The target is a HEAT repeat domain-containing protein from Nocardia.

Target sequence: MVGLDPALRRLTRDIGKLLQPYGFDGADPRWARVTPDGVAVVGRDRIQRTWTDGQQVARFGLAAAATPIAWWEFQQWRAARHGRAHPPLAEATGPGLVETREIGAEGAESWSLGTDPAQEGQQVRQADLDALRADLPRRVHACARRALRLLEPDRYLDELLAVPDPDLATREAIAILLAAQGQGPRLDEALERLRAGAADSAAVTAAADVVAYVRDRAPVA

Starting minibinder sequence: MRRRRLRRRLEAFIDPEDNFWYLTIRRGDDIDVIIYRMGDSIYIFFYDGSYISFPASELSLFLR

This is the structural model for those sequences.
């Protein structure tokens, strides 16, 4: 017999151990691996707790994410431009688009672990805990490989370019990652899409920052 | 996945309190194989993302 909260702590410790061979470091809810190409992240989604008829149920899942080095460098530049602090690479987030492509959100399987209503004291069934533990290696392996693959050459950019109807954050990321590859017609088009889609003052400022950053780093012709 | 011509390294970790261990074979930063024990099961993950799993009790068949 084990309580719900101790069971959840056991599962999150297991996740951390399973991530060790992939070089991830950290603790629940965020494990990260810093590489020369950026940071790869495996994250546990927020635990959602519900209570019904004496049963507590916790739901959660894992997500894979990454922050390319080029994006983090832009964020550092932009933060400095506006007099703001910027986190170190190990703590970097975004562009959030890969997360919103539902590697972790839409396509992620969530786990549920509930207390047994036939038992007092918020106890979970051992069989339910064992079933979750049996599924952890598969899910953790998939998340770790996905997160690291996003940092391979061109992979992140290719996935951003495949997003239909990109939002502002996606369009910024495309422009920044293209700029890291140098000048060309794809960058010109990305900057035009970014400017043309700027509908409010925050979006205009964001577009101007991207354009300024690209100019600051452009090779002289 | 791209493989480089580098020396193989063997790495192991054991947590006997949780009946957990892993063994990895690497070339540089790339993993060729990871073998986990987690609870009553063994998992073998290959470099291409595929894996197999089987009960840990199958290993003890060689102790008879």
């Amino acid at each position: 017999m084990v309580g719900l909260d101790p069971a959840l702590r056991r599962l999150t410790r297991d996740i951390g151990k399973l991530l060790q061979p992939y070089g991830f470091d950290g603790a629940d809810p965020r494990w990260a691996r810093v590489t020369p190409d950026g940071v790869a992240v495996v994250g546990r989604d927020r635990i959602q707790r519900t209570w019904t008829d004496g049963q507590q149920v916790a739901r959660f899942g894992l997500a894979a994410a990454a922050t390319p080095i080029a994006w983090w460098e832009f964020q550092q530049w932009r933060a400095a431009r506006h007099g703001r602090a910027h986190p170190p690479l190990a703590e970097a987030t975004g562009p959030g688009l890969v997360e919103t492509r539902e590697i972790g959100a839409e396509g992620a399987e969530s786990w549920s672990l509930g207390t047994d209503p036939a038992q007092e004291g918020q106890q979970v069934r051992q069989a339910d805990l064992d079933a979750l533990r049996a599924d952890l290696p598969r899910r953790v392996h998939a998340c770790a490989r996905r997160a690291l693959r996003l940092l391979e050459p061109d992979r992140y950019l290719d996935e951003l370019l495949a997003v239909p109807d990109p939002d502002l954050a996606t369009r910024e990321a495309i422009a920044i990652l293209l700029a890291a590859q140098g000048q060309g017609p794809r960058l010109d088009e990305a900057l035009e899409r970014l400017r043309a889609g700027a509908a409010d003052s925050a979006a205009v400022t964001a577009a101007a920052d991207v354009v300024a950053y690209v100019r600051d780093r452009a090779p002289v012709a | 996945m791209r493989r480089r011509r580098l020396r193989r390294r063997l790495e192991a970790f054991i947590d006997p309190e949780d009946n957990f261990w892993y063994l990895t074979i690497r070339r540089g930063d790339d993993i060729d194989v990871i073998i986990y024990r987690m609870g009553d099961s063994i998992y073998i993950f290959f470099y291409d993302g595929s894996y197999i799993s089987f009960p840990a009790s199958e290993l003890s068949l060689f102790l008879r």

All structures and outcomes here are computed predictions, plausible but untested by experiment.

The first design combines I34V and F45H, and its interface is likely far worse than that of the starting binder, which remains the running best. Binder I34 rests on target P21 and Y22, and binder F45 on target P137, R138 and H141. The variant has no reliable placement. Losing hydrophobic surface at both patches may be the cause, though the two effects cannot be separated.

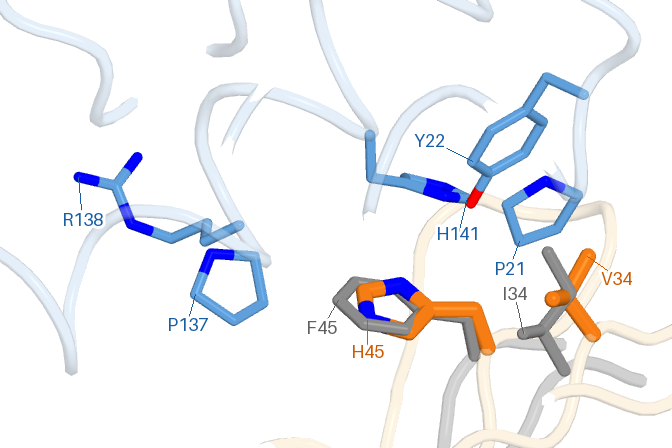
F45H and I34V, with old side chains in gray, new ones in orange, and target P21, Y22, P137, R138 and H141 in blue. Each close-up shows one of several predicted models, with close polar atoms joined by dashes; the text follows the consensus of the predictions, so the two can differ.

The T24V and M38F variant is predicted to perform better than the running best, and both edits carry forward. Valine sits on target P21, as threonine does. Phenylalanine keeps methionine's contacts with target D14, L18 and P137 and adds R133. Elsewhere, binder D29 gains a backbone hydrogen bond to target R33, while binder Y36 and Y47 lose hydrogen bonds. Either a less polar partner for proline or a ring spanning two helices could help.

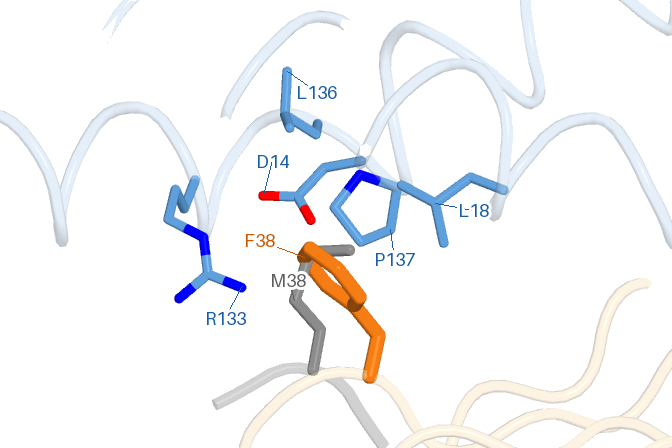
M38F among target D14, L18, R133, L136 and P137.

D18S is expected to tighten the binder's hold, and it joins the running best. The aspartate in this loop forms a salt bridge with target K17, whereas serine only grazes that lysine. These contacts do not explain the gain, but they show that a modelled salt bridge can be dispensable.

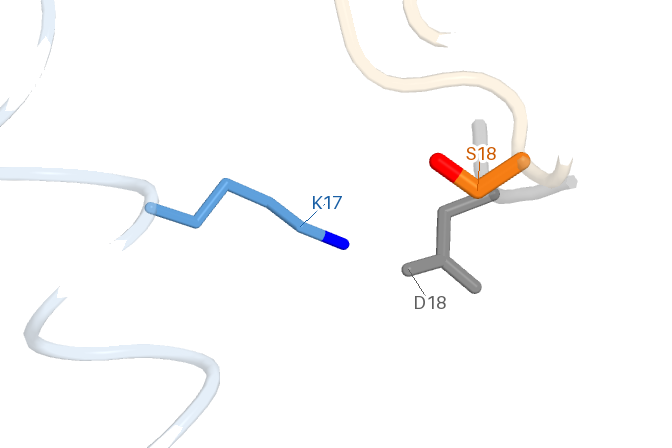
D18S beside target K17.

Together, F20M, I34V and F38L are predicted to be highly detrimental to binding and are dropped. In the running best, binder F20 lies against target K17, binder I34 against target P21 and Y22, and binder F38 against the patch around target L18 and P137. The variant cannot be placed with confidence. All three replacements are hydrophobic, which suggests that size and shape matter too.

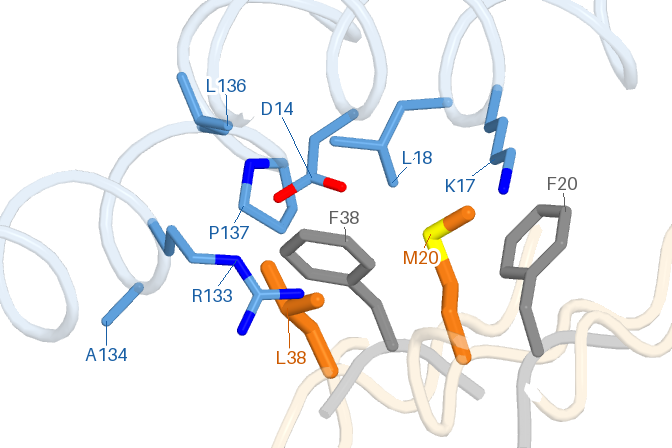
F38L and F20M near target D14, K17, L18, R133 and P137.

With F13W and E58Q, computed affinity improves over the running best, and both edits are kept. Either ring at binder strand position 13 only brushes target Q20, and binder helix position 58 makes no lasting contact before or after. Binder F20 now reaches target L18, and binder F38 reaches target L136, so the benefit, whichever edit supplies it, may be indirect.

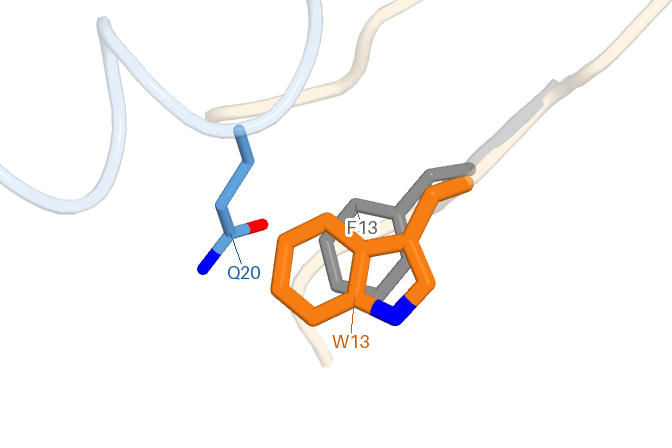
F13W beside target Q20.

F20E gives an interface that is likely far worse than that of the running best, so phenylalanine stays. Its ring extends from a binder loop onto target K17 and L18. Glutamate forms salt bridges with target K17 and R133, but gives up that packing and approaches the negative charge of target D14. The new ion pairs apparently cannot offset the repulsion and lost hydrophobic contact.

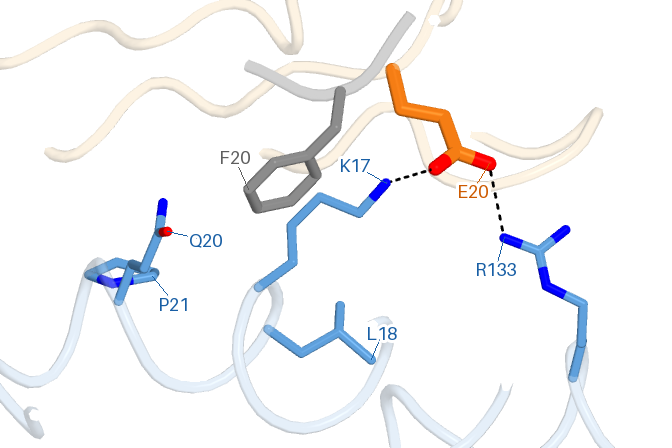
F20E with target K17, L18, Q20, P21 and R133.

The D15F and G49N design is predicted to perform far worse than the running best and is set aside. Binder D15 pairs with target K17, and the backbone of binder G49 hydrogen bonds to target H141. No dependable complex emerges after the edits. Phenylalanine cannot form the salt bridge, and asparagine may crowd a spot suited to glycine; either could be responsible.

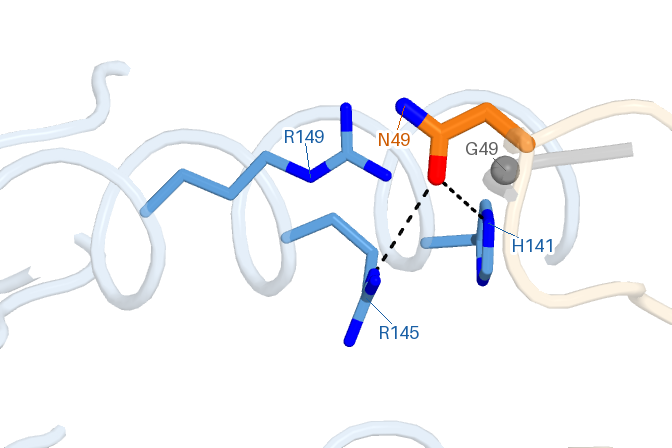
G49N near target H141, R145 and R149.

W13E with Y22R leaves the modelled hold much looser, and neither is retained. Binder position 13 still only skims target Q20. Binder Y22 lies across target Q20 and P21, while arginine keeps the proline contact and hydrogen bonds to Q20 and the backbone of target K17. Binder F20 also loses target L18. The added hydrogen bonds may be a poor trade for two aromatic rings.

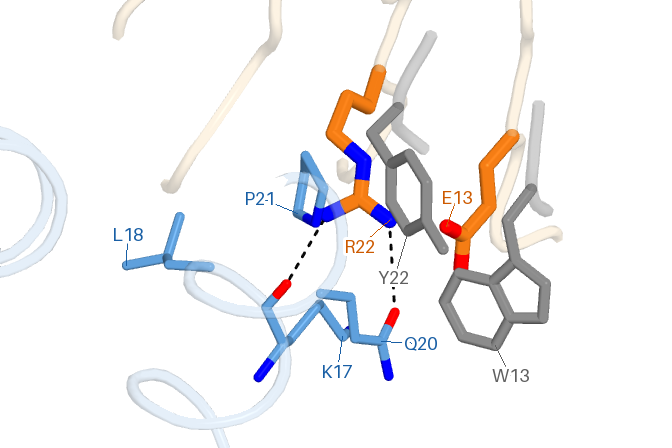
Y22R and W13E with target K17, L18, Q20 and P21.

For predicted binding, W13N with R26F is strongly detrimental, leaving the running best unchanged. Phenylalanine removes a positive charge near target R33 but finds no steady contact, and asparagine, like tryptophan, hardly meets target Q20. The salt bridge from binder D15 to target K17 disappears, as do backbone hydrogen bonds to target R33 and H141. Those losses may outweigh any relief from repulsion.

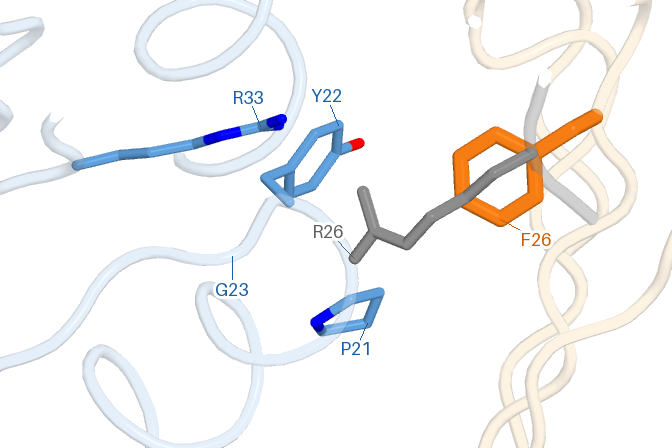
R26F near target P21, Y22, G23 and R33.

With D15L, R26N and Y51R, computed affinity declines sharply, and the edits are discarded. Beforehand, binder D15 pairs with target K17, binder R26 sits near target R33, and binder Y51 lightly touches target R138 and H141. The variant's placement is uncertain. Leucine cannot keep the salt bridge, and the new arginine might repel target R138, but no edit is tested alone.

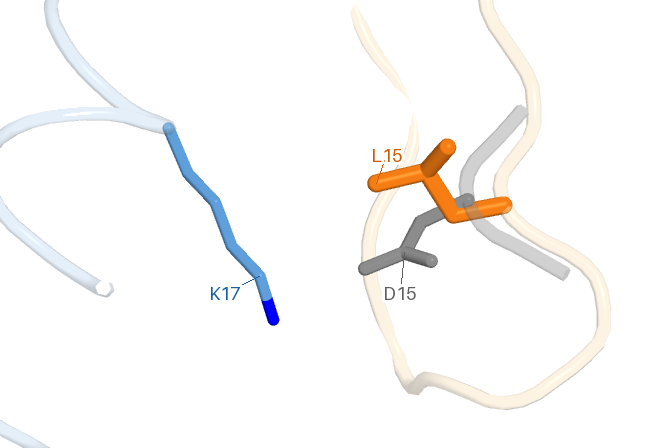
D15L beside target K17, with the variant laid onto the earlier design's pose.

The W13R interface is likely worse than that of the running best, so tryptophan stays. Both side chains make only glancing contact with target Q20, although the variant loses the backbone hydrogen bond between binder D29 and target R33. This single edit suggests that position 13 matters despite its marginal contact, perhaps by supporting the binder's sheet.

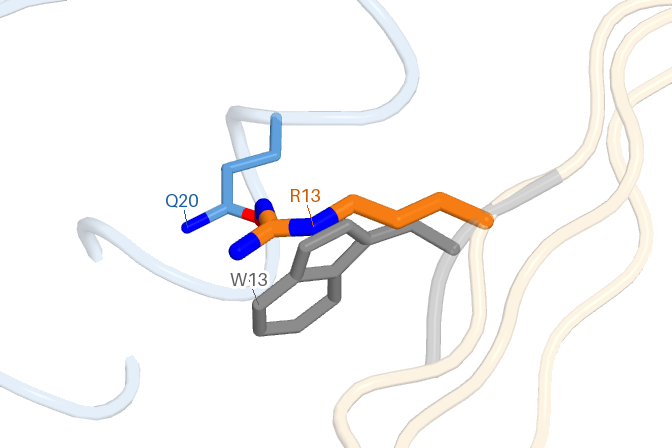
W13R beside target Q20.

The design carrying W13A, Y43S and Y51W is expected to perform far worse than the running best and is not kept. Alanine loses touch with target Q20, and serine scarcely reaches target P137, where binder Y43 normally rests. The new tryptophan does settle against target R138, but backbone hydrogen bonds to target R33 and H141 vanish. Removing two large side chains plausibly costs more than enlarging another returns.

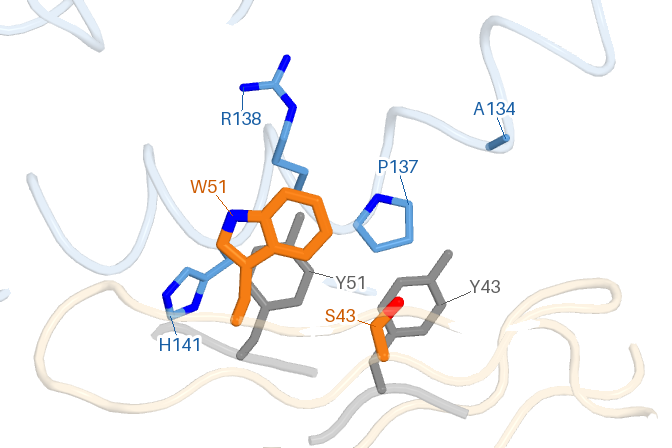
Y51W and Y43S with target A134, P137, R138 and H141.

R26W, I31F and D48E leave the predicted hold tighter, and all three enter the running best. Tryptophan replaces a like-charge encounter with packing against target R33 and Y22. On the next strand, phenylalanine keeps isoleucine's contact with target Y22 and extends to target H141 and L148. Glutamate preserves a backbone hydrogen bond to target R145, while neighboring binder Y47 gains contacts with target R149 and E152. Broader aromatic coverage is a reasonable explanation, though the credit belongs to the set.

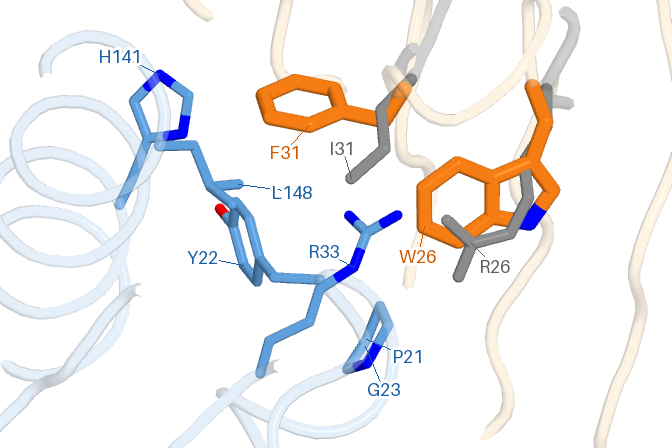
R26W and I31F among target P21, Y22, R33, H141 and L148.

Y22N with F31Y is highly detrimental to modelled binding, and neither carries forward. Asparagine still touches target P21 but swaps packing on target Q20 for a hydrogen bond. The new tyrosine retains target Y22 and L148 but loses H141, and binder Y47 stops packing against target R149 and E152. Both edits add polar character where nonpolar contact may serve better.

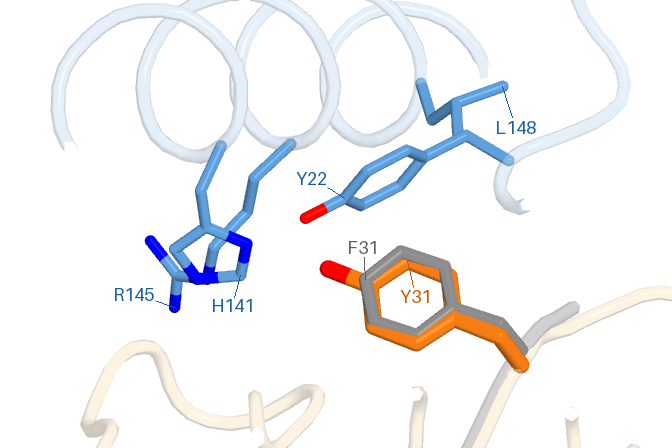
F31Y with target Y22, H141, R145 and L148.

For Y43L, computed affinity falls far below that of the running best, so tyrosine remains. Both residues at this strand position rest on target P137, while binder F20 loses target L18 and binder F45 gains target R138. These modest shifts do not fully explain so large a drop. A flat ring may fit proline better than either leucine or the earlier serine.

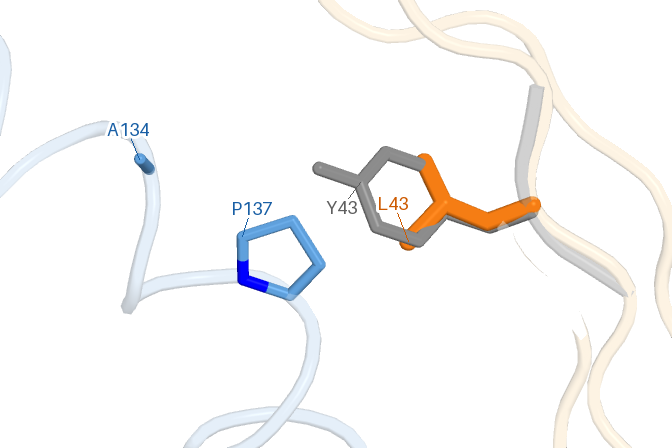
Y43L beside target A134 and P137.

The best design overall carries F13W, D18S, T24V, R26W, I31F, M38F, D48E and E58Q. It is predicted to bind far better than the start, with a confidently modelled interface.

Final sequence: MRRRRLRRRLEAWIDPESNFWYLVIWRGDDFDVIIYRFGDSIYIFFYEGSYISFPASQLSLFLR

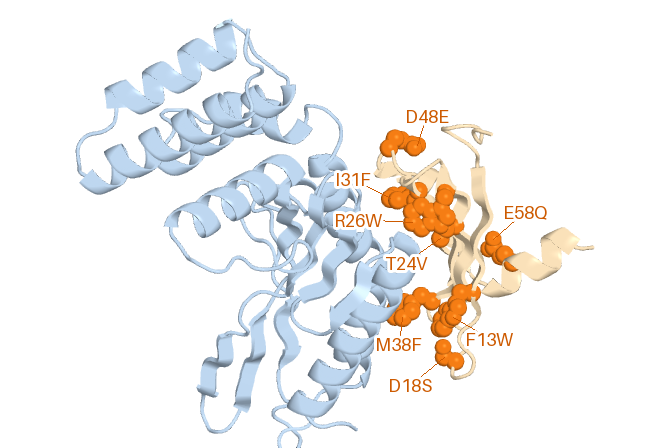
The whole final complex, with the target in pale blue, the binder in pale orange, and side chains that differ from the start as orange spheres.

The predictions favor a binder sheet that presents large, mostly aromatic side chains to the target's helices. Binder F20 and F38, alongside Y36, cover the region around target L18, while binder Y43 and F45 lay rings on target P137. Target P21 suits the binder's aromatic Y22 and branched, nonpolar V24 and I34. Binder W26 and F31 meet target Y22 and extend the interface toward target R33 and L148.

Around this core, the favored design keeps an acidic binder D15 for target K17, backbone hydrogen bonds to target R33 and R145, and binder Y47 against target E152. Tryptophan is preferred to arginine at binder position 13, and serine to aspartate at 18.

The clearest things to avoid are glutamate at binder position 20 and leucine at 43. Evidence from combined edits also argues, less directly, against shrinking binder I34, replacing D15 or G49, or making positions 22, 31 and 45 more polar. In these predictions, new salt bridges and hydrogen bonds do not make up for lost aromatic packing.